# Mutating a nanobody against a bacterial pyrophosphokinase

The starting design was a 119-residue nanobody directed at 2-amino-4-hydroxy-6-hydroxymethyldihydropteridine pyrophosphokinase, an enzyme of bacterial folate synthesis.

Target sequence: MRLHFGQDTPRAGVSRAPLQYILGLGSNLGDRSALLGQAISQLRSLTGVRIMAISEAIDTDPVGYADQSNFLNLCLAIICDLTPDELLTETAKIEGSLGRERSVNRNGPRTLDIDLLFYEGGAWSSPTVTLPHPRWSSRGFVVIPLSNLLQDPVLAKHPAWTSLAAEVRSLSLGGQGLRAWQGPTPWSKTP

Starting binder sequence: QVKLQESGGGLVQPGGSLRLSCASSVPISRFIAMGWYRQAPGKQRELVAGIYLDGVTNYADSVKGRFTISRDDAKNTVFLQMNSLTTEDTAVYYCNAIEYGIDGREEYWGQGTQVTVSS

Structure prediction before any mutation:
Amino acid sequence: MRLHFGQDTPRAGVSRAPLQYILGLGSNLGDRSALLGQAISQLRSLTGVRIMAISEAIDTDPVGYADQSNFLNLCLAIICDLTPDELLTETAKIEGSLGRERSVNRNGPRTLDIDLLFYEGGAWSSPTVTLPHPRWSSRGFVVIPLSNLLQDPVLAKHPAWTSLAAEVRSLSLGGQGLRAWQGPTPWSKTP
Amino acid sequence: QVKLQESGGGLVQPGGSLRLSCASSVPISRFIAMGWYRQAPGKQRELVAGIYLDGVTNYADSVKGRFTISRDDAKNTVFLQMNSLTTEDTAVYYCNAIEYGIDGREEYWGQGTQVTVSS
Repeated sequence: MRLHFGQDTPRAGVSRAPLQYILGLGSNLGDRSALLGQAISQLRSLTGVRIMAISEAIDTDPVGYADQSNFLNLCLAIICDLTPDELLTETAKIEGSLGRERSVNRNGPRTLDIDLLFYEGGAWSSPTVTLPHPRWSSRGFVVIPLSNLLQDPVLAKHPAWTSLAAEVRSLSLGGQGLRAWQGPTPWSKTP
Repeated sequence: QVKLQESGGGLVQPGGSLRLSCASSVPISRFIAMGWYRQAPGKQRELVAGIYLDGVTNYADSVKGRFTISRDDAKNTVFLQMNSLTTEDTAVYYCNAIEYGIDGREEYWGQGTQVTVSS
């Protein structure tokens, strides 16, 4: 298997087949579900990006983090022709746009996190991003919504995720403060 | 460990210009975004200008057309060219960088450099 190094990947002007990504989204400040809905809307508006599936949301305790609010977390799958570095640049813009009016404090809570977790194209390592995310399997706020996401019929049929789905089923995570989200979900689950 | 060091601040007359530099102890190609914030006495820190890895920039409305952010990857440095300065631009200016490491999004800040615009 050949590793992809983002700085060496050919650039625009050549059509690339779209490939899937799995993203983790989290918010811990203000109206958390509204902010996730806005992030999903902005992702959906990116040129060439389609949302394939969205997991149920999980309300999580901020384990090991003093003075932080509970996180609201979900996973979503998208398809696009962006490389991991290009996609990360776009998600960073979304994070910046949605967070710039809420807090600029160095030590303040984050309002929105968008993490790249998995890439259908395989392993990727560049100065800005490493995929699969190196710590995904140790985090209940990732693994639980990821398990739900991978059961979606759109993803369950996709051969690229078969090994991941098996790995997720084999994981055992105890002692985490995770609960199903019972509040509003202001986003469409369908593309 | 990432260290950001600002320089180029100082005293300048209204209408004058200054160029701020932010040197990074690591290659700036690691950062998905870098930028400049400022904090005037008694006010909250505010974004002035940002630049993303793909070269896209953004500016606070109060500085558009007067300030220009740029990056030089070979020098591991980000610059802020500040023209047509007014007393309202007096503040400590901080360099900021964002990367996605093993533990997710990380932000780094410089110590700041003072810019004073007065006659």

All structures and effects on binding were computed, by predicting each complex and judging its interface, and none was measured. Residues are numbered sequentially along each chain, with no antibody numbering scheme.

The binder's third binding loop, CDR3, made most of the polar contacts. Its Tyr100 lay against target Leu88 and hydrogen-bonded to target Glu95, while its Arg105 and Asp103 formed salt bridges with target Glu95 and Arg135, respectively. Its Ile102 rested on target Pro134.

Ile32 in CDR1 and Tyr52, Asp54 and Val56 in CDR2 lined the target helix that carries Leu88 and Glu95. The binder's framework residues Arg45 and Trp109 touched target Arg106.

## Tyrosine in place of Arg105

Given tyrosine in place of binder Arg105, the model expected greatly diminished binding relative to the start. The arginine had paired with target Glu95, and had met target Arg110 through packing and a backbone hydrogen bond. The variant could not be placed reliably. Losing the salt bridge probably outweighed any relief of repulsion between the two arginines.

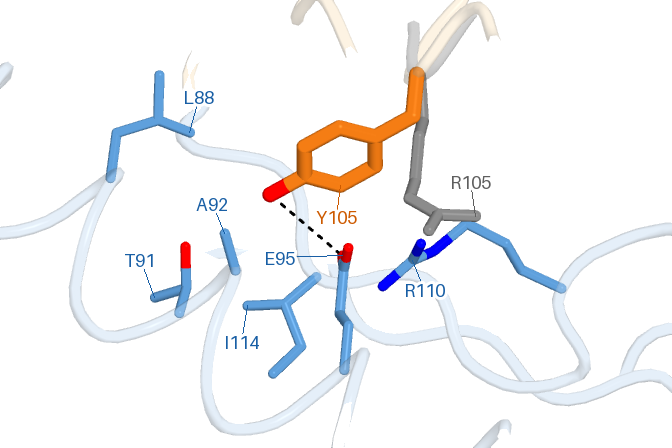
Tyrosine (orange) in place of binder Arg105 (gray), with target residues in blue, including Glu95 and Arg110. These views use one predicted model apiece and draw its polar contacts as dashes; only those that persist from model to model count as bonds in the text.

## Valine in place of Ile32

For binding to the target, valine in place of binder Ile32 was predicted to be detrimental. Isoleucine had nestled among target Leu88, Thr89, Ala92 and Thr128. Valine is one carbon smaller and may have underfilled that patch, although its own position was uncertain.

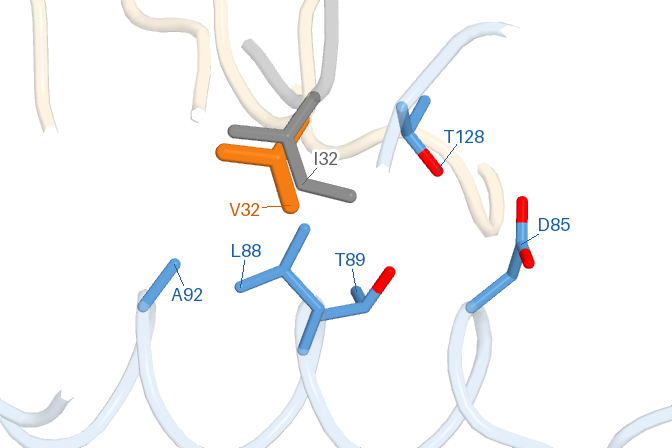
Valine in place of binder Ile32, with target Leu88, Thr89, Ala92 and Thr128.

## Leucine in place of Tyr100

When leucine went into the binder in place of Tyr100, predicted affinity fell sharply. No dependable arrangement of the complex emerged. Leucine could in principle cover target Leu88 as tyrosine had, but it cannot hydrogen-bond to target Glu95, which suggests that this polar contact mattered.

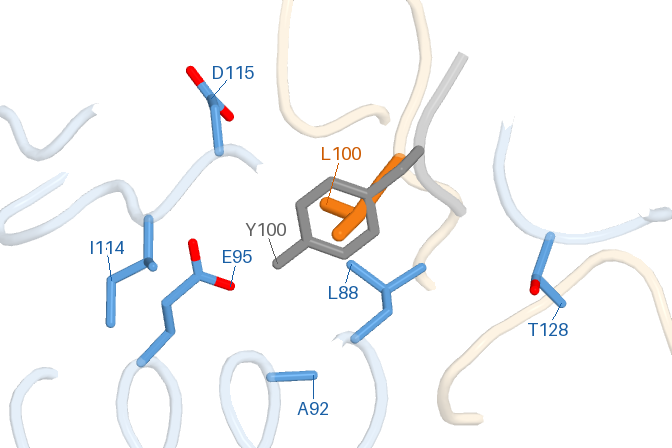
Leucine in place of binder Tyr100, overlaid on the earlier pose, with target Leu88, Glu95 and Asp115.

## Leucine in place of Ser29

With leucine in place of binder Ser29, the model expected weaker binding. This CDR1 serine had only grazed target Pro127 and Thr128, and the variant's placement was unclear, so the contacts do not explain the loss.

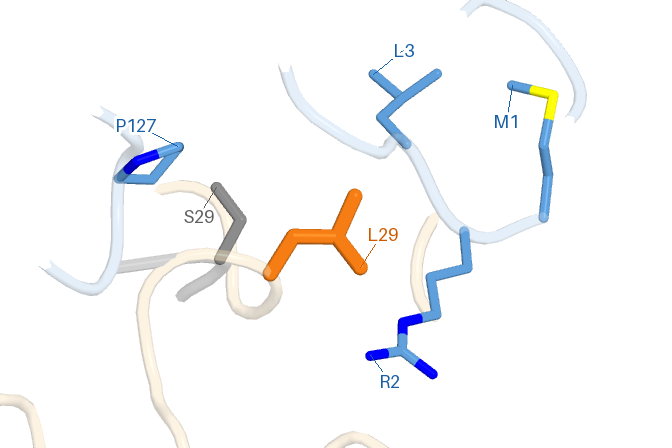
Leucine in place of binder Ser29, with target Met1, Arg2, Leu3 and Pro127.

## Methionine in place of Tyr100

Methionine in place of binder Tyr100 was detrimental to computed binding. The model did not settle on a trustworthy complex. Methionine is flexible and hydrophobic enough to suit target Leu88, but like leucine it offers no substitute for the hydrogen bond to target Glu95, a likely reason for the decline.

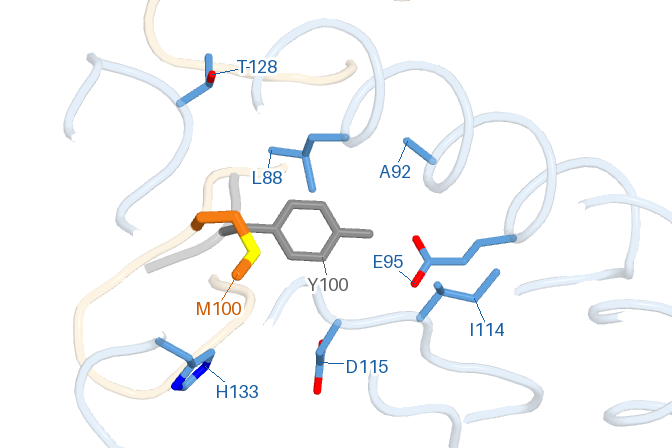
Methionine in place of binder Tyr100, with target Leu88, Glu95 and Asp115.

## Serine in place of Asp103

Putting serine in place of binder Asp103 made predicted affinity fall steeply. Aspartate had formed a salt bridge with target Arg135, which a neutral serine cannot do. That is a plausible cause, though the new structure was too uncertain to interpret.

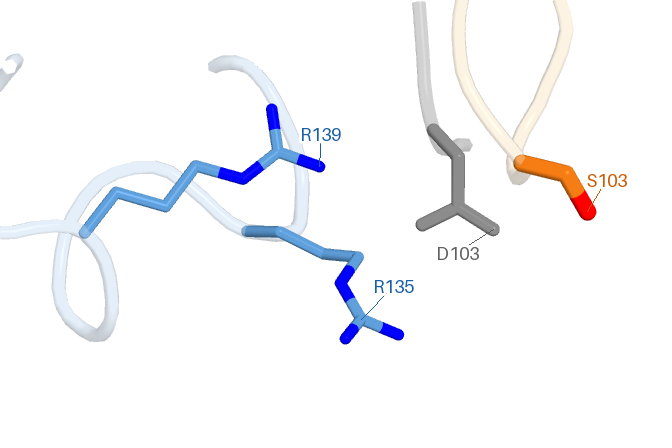
Serine in place of binder Asp103, overlaid on the earlier pose, with target Arg135 and Arg139.

## Tyrosine in place of Leu53

Given tyrosine in place of binder Leu53, binding was expected to be much weaker. Leucine had only brushed target Thr89 and Thr128, so there was little contact to lose. A bulky ring may fit poorly in this part of CDR2, but without a reliable complex that remains a guess.

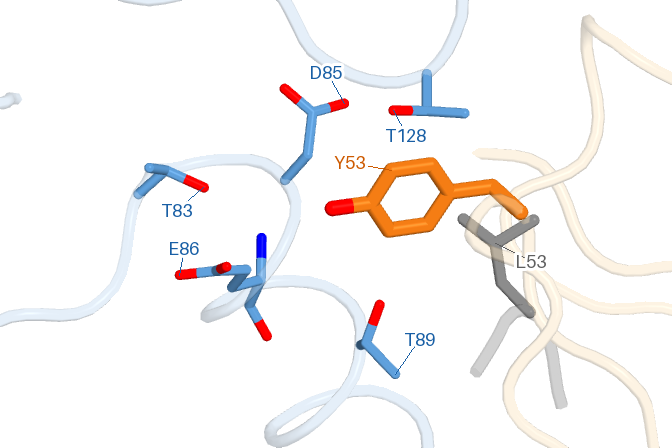
Tyrosine in place of binder Leu53, with target Asp85, Glu86, Thr89 and Thr128.

## Lysine in place of Tyr100

For binding to the target, lysine in place of binder Tyr100 was predicted to be beneficial. Lysine kept the contact with target Leu88 and exchanged tyrosine's hydrogen bond for salt bridges to target Glu95 and Asp115, plus a hydrogen bond to the backbone of target Ile114. Its hydrocarbon stem and charged tip appear to suit a site that is part greasy and part acidic.

Elsewhere, binder Ile102 gained a backbone hydrogen bond to target His133, and binder Ile32 lost contact with target Thr89. This variant replaced the start as the best design so far.

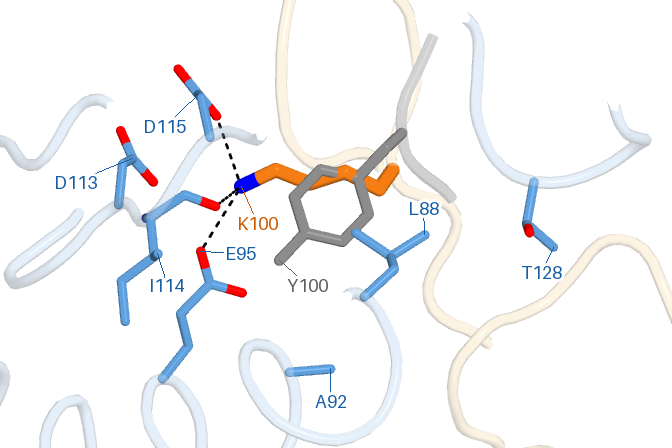
Lysine in place of binder Tyr100, with target Leu88, Glu95, Ile114 and Asp115.

## Tyrosine in place of Asp103

When tyrosine went in place of binder Asp103, modelled affinity fell. In the Lys100 design, aspartate had bridged both Arg135 and Arg139 of the target. Tyrosine lay against Arg135 and hydrogen-bonded to it, apparently too little to make up for the missing charge.

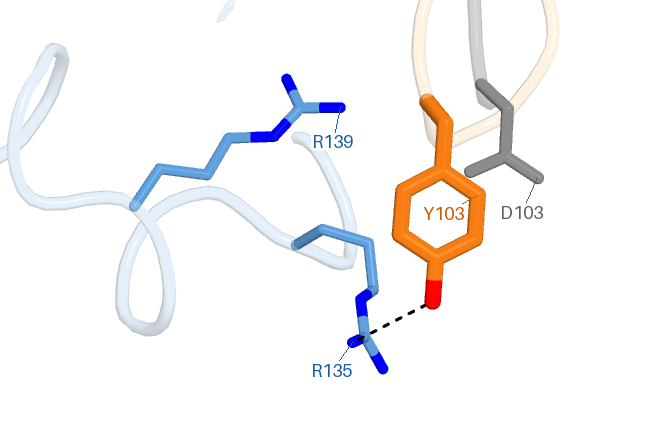
Tyrosine in place of binder Asp103, with target Arg135 and Arg139.

## Threonine in place of Tyr52

With threonine in place of binder Tyr52, the model expected far poorer binding. The aromatic ring had covered Ala92 and Lys93 on the target helix. Threonine is probably too short to span that surface, though the variant gave no clear binding arrangement.

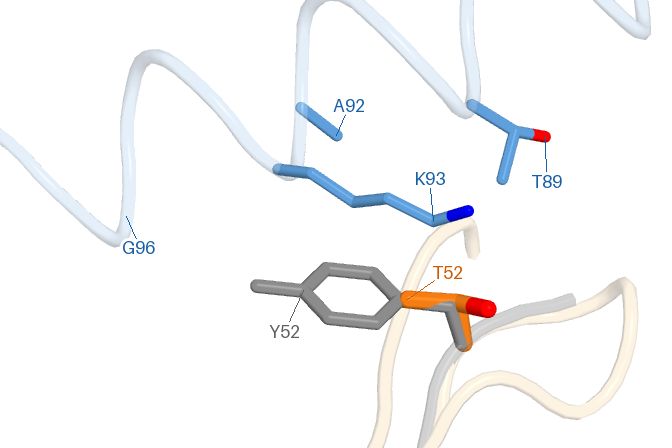
Threonine in place of binder Tyr52, overlaid on the earlier pose, with target Ala92 and Lys93.

## Arginine in place of Ile102

Arginine in place of binder Ile102 was detrimental to predicted binding. Isoleucine had packed against target Pro134 and Arg135 and made a backbone hydrogen bond to target His133. Arginine scarcely reached any of them, perhaps because a long, positive side chain is unwelcome beside Arg135.

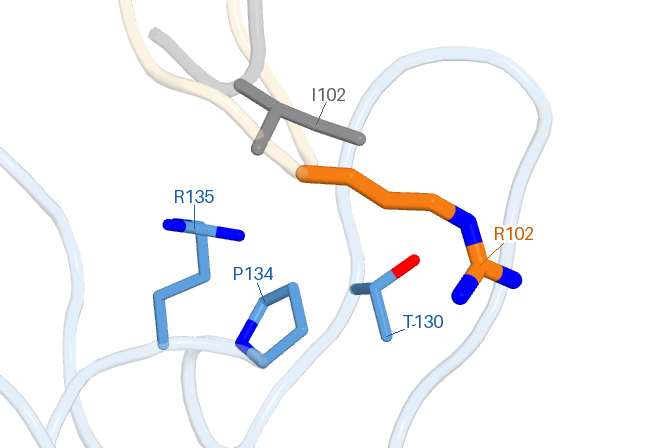
Arginine in place of binder Ile102, with target Thr130, Pro134 and Arg135.

## Glutamate in place of Tyr52

Putting glutamate in place of binder Tyr52 lowered predicted affinity greatly. An acid might seem a natural partner for target Lys93, yet the model could not position this variant with confidence. Together with the threonine result, this suggests that the ring's broad contact with the helix was what counted.

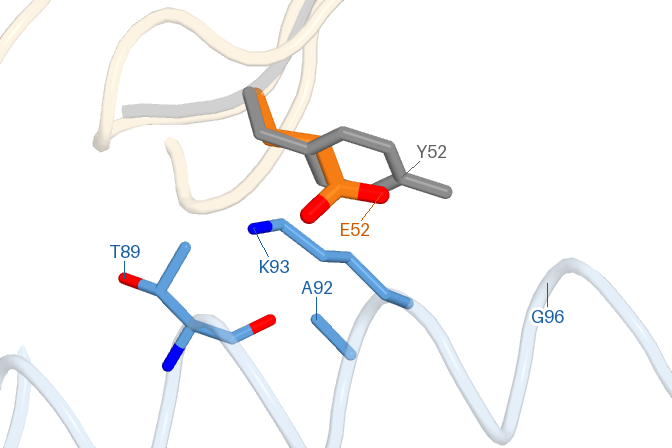
Glutamate in place of binder Tyr52, overlaid on the earlier pose, with target Ala92 and Lys93.

## Glutamate in place of Val56

Given glutamate in place of binder Val56, the model expected improved binding. Valine had simply rested against target Lys93. Glutamate preserved that contact and added a salt bridge, so the gain probably came from engaging the lysine's charged end. The mutation joined Lys100 in the best design so far.

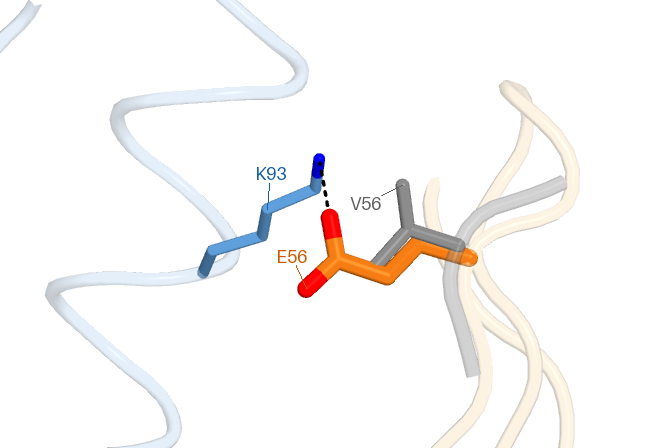
Glutamate in place of binder Val56, with target Lys93.

## Phenylalanine in place of Lys100

For computed binding, phenylalanine in place of binder Lys100 was severely detrimental. The ring still touched target Leu88, but the polar links to target Glu95, Ile114 and Asp115 vanished. Binder Ile102 also lost backbone hydrogen bonds to target His133 and Arg139, and binder Ile32 left target Thr128. A new salt bridge from binder Arg105 to target Asp113 evidently did not compensate.

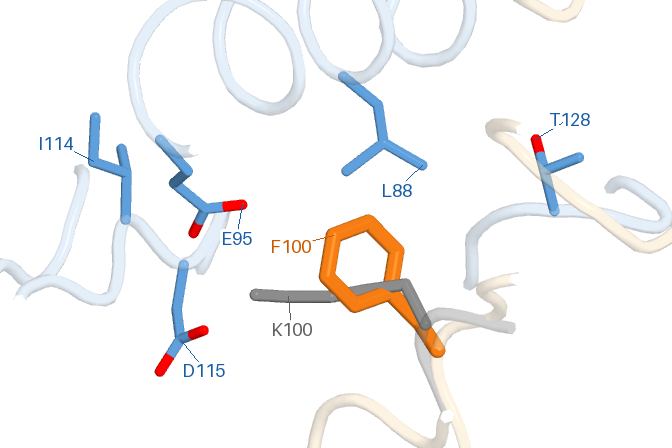
Phenylalanine in place of binder Lys100, with target Leu88, Glu95, Ile114 and Asp115.

## Serine in place of Glu56

When serine went in place of binder Glu56, predicted affinity roughly held. A hydrogen bond to target Lys93 replaced the salt bridge and packing, suggesting that a polar partner is enough here, even without a charge. The best design so far kept Glu56.

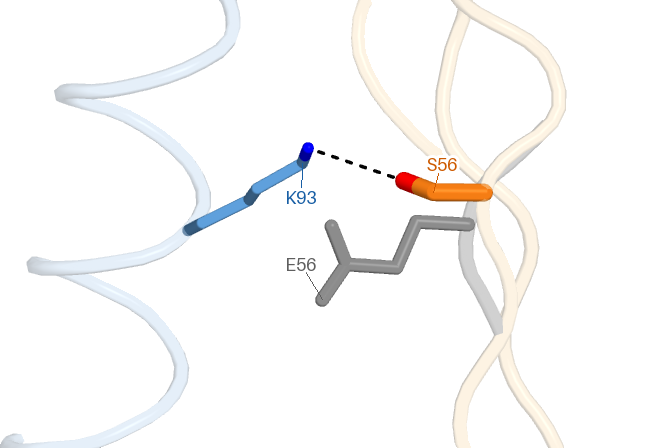
Serine in place of binder Glu56, with target Lys93.

## Glutamate in place of Asp103

With glutamate in place of binder Asp103, the model expected essentially unaltered binding. The longer acid still bridged target Arg135 and Arg139. Binder Arg105 lost its backbone hydrogen bond to target Arg110, and binder Trp109 its contact with target Arg106, at no apparent net cost. Asp103 was retained.

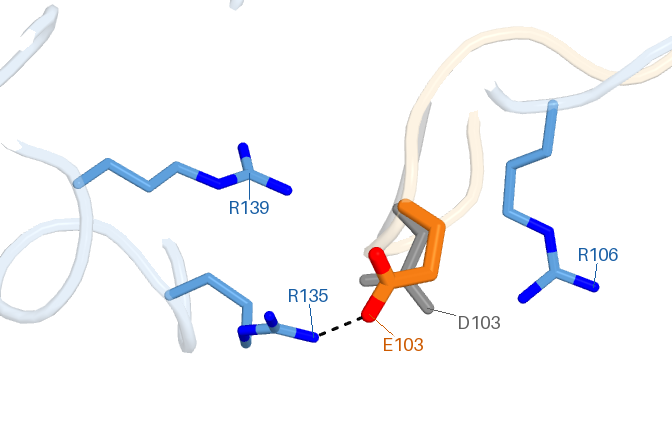
Glutamate in place of binder Asp103, with target Arg106, Arg135 and Arg139.

## Serine in place of Asp103, alongside Glu56 and Lys100

Serine in place of binder Asp103, now in the design carrying Glu56 and Lys100, was predicted to be detrimental. Serine made only glancing contact with target Arg135 and Arg139, where aspartate had formed salt bridges. The backbone hydrogen bond from binder Ile102 to target His133 also disappeared, as did the contact between binder Trp109 and target Arg106. Again, the negative charge seemed to matter.

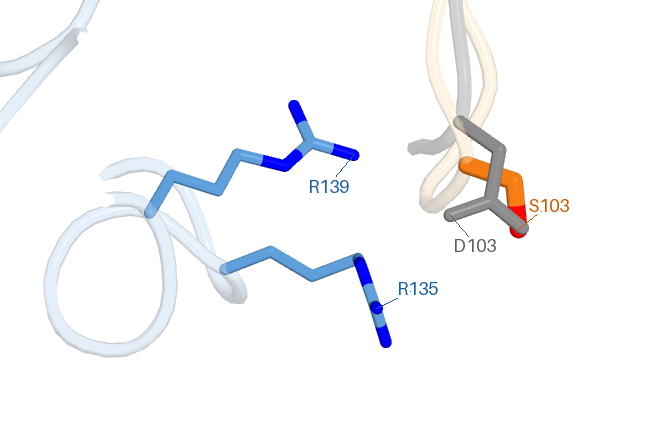
Serine in place of binder Asp103, with target Arg135 and Arg139.

## Isoleucine in place of Leu53

When isoleucine went in place of binder Leu53, predicted affinity rose. Leucine had merely skimmed target Thr89 and Thr128, whereas isoleucine packed against Thr89. Binder Ile32 regained Thr89 while losing Thr128, and binder Arg105 lost its backbone hydrogen bond to target Arg110. Isoleucine branches closer to the backbone than leucine, a shape that may fit the helix more snugly. The mutation was kept.

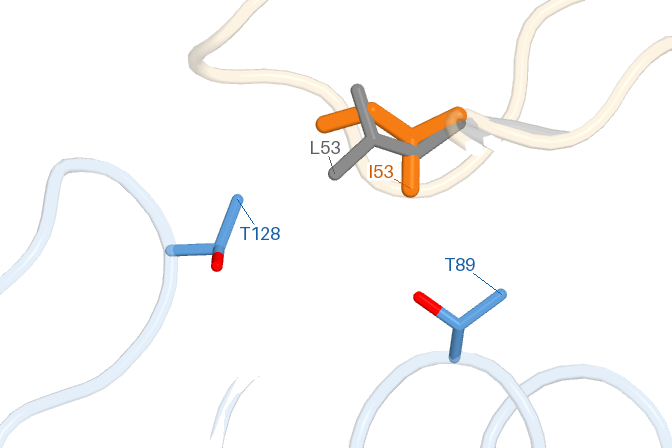
Isoleucine in place of binder Leu53, with target Thr89 and Thr128.

## The final design and what this target favors

The best design overall carried isoleucine in place of Leu53, glutamate in place of Val56 and lysine in place of Tyr100. Its predicted binding was far better than that of the start, although confidence in the modelled interface was only moderate.

Final binder sequence: QVKLQESGGGLVQPGGSLRLSCASSVPISRFIAMGWYRQAPGKQRELVAGIYIDGETNYADSVKGRFTISRDDAKNTVFLQMNSLTTEDTAVYYCNAIEKGIDGREEYWGQGTQVTVSS

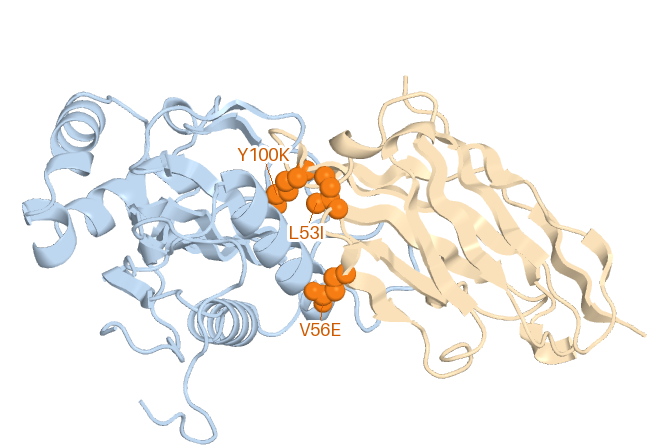
The final complex, with the target pale blue, the binder pale orange and binder side chains Ile53, Glu56 and Lys100 as orange spheres.

In CDR3, the predictions favor charges matched to each patch of the target. Lysine at binder position 100 reaches past target Leu88 to Glu95 and Asp115, and arginine at binder position 105 also pairs with Glu95. Either acid at binder position 103 suits target Arg135 and Arg139, with a hydrophobic isoleucine beside it at 102.

Along the target helix, they favor closely fitting shapes: isoleucine at binder positions 32 and 53 and a tyrosine ring at 52. Binder position 56 does best with a polar partner for target Lys93, either glutamate or serine.

The binder changes that the predictions disfavor are a purely hydrophobic residue at 100, loss of charge at 103 or 105, arginine at 102, smaller side chains at 32 or 52, and the added bulk of leucine at 29 or tyrosine at 53.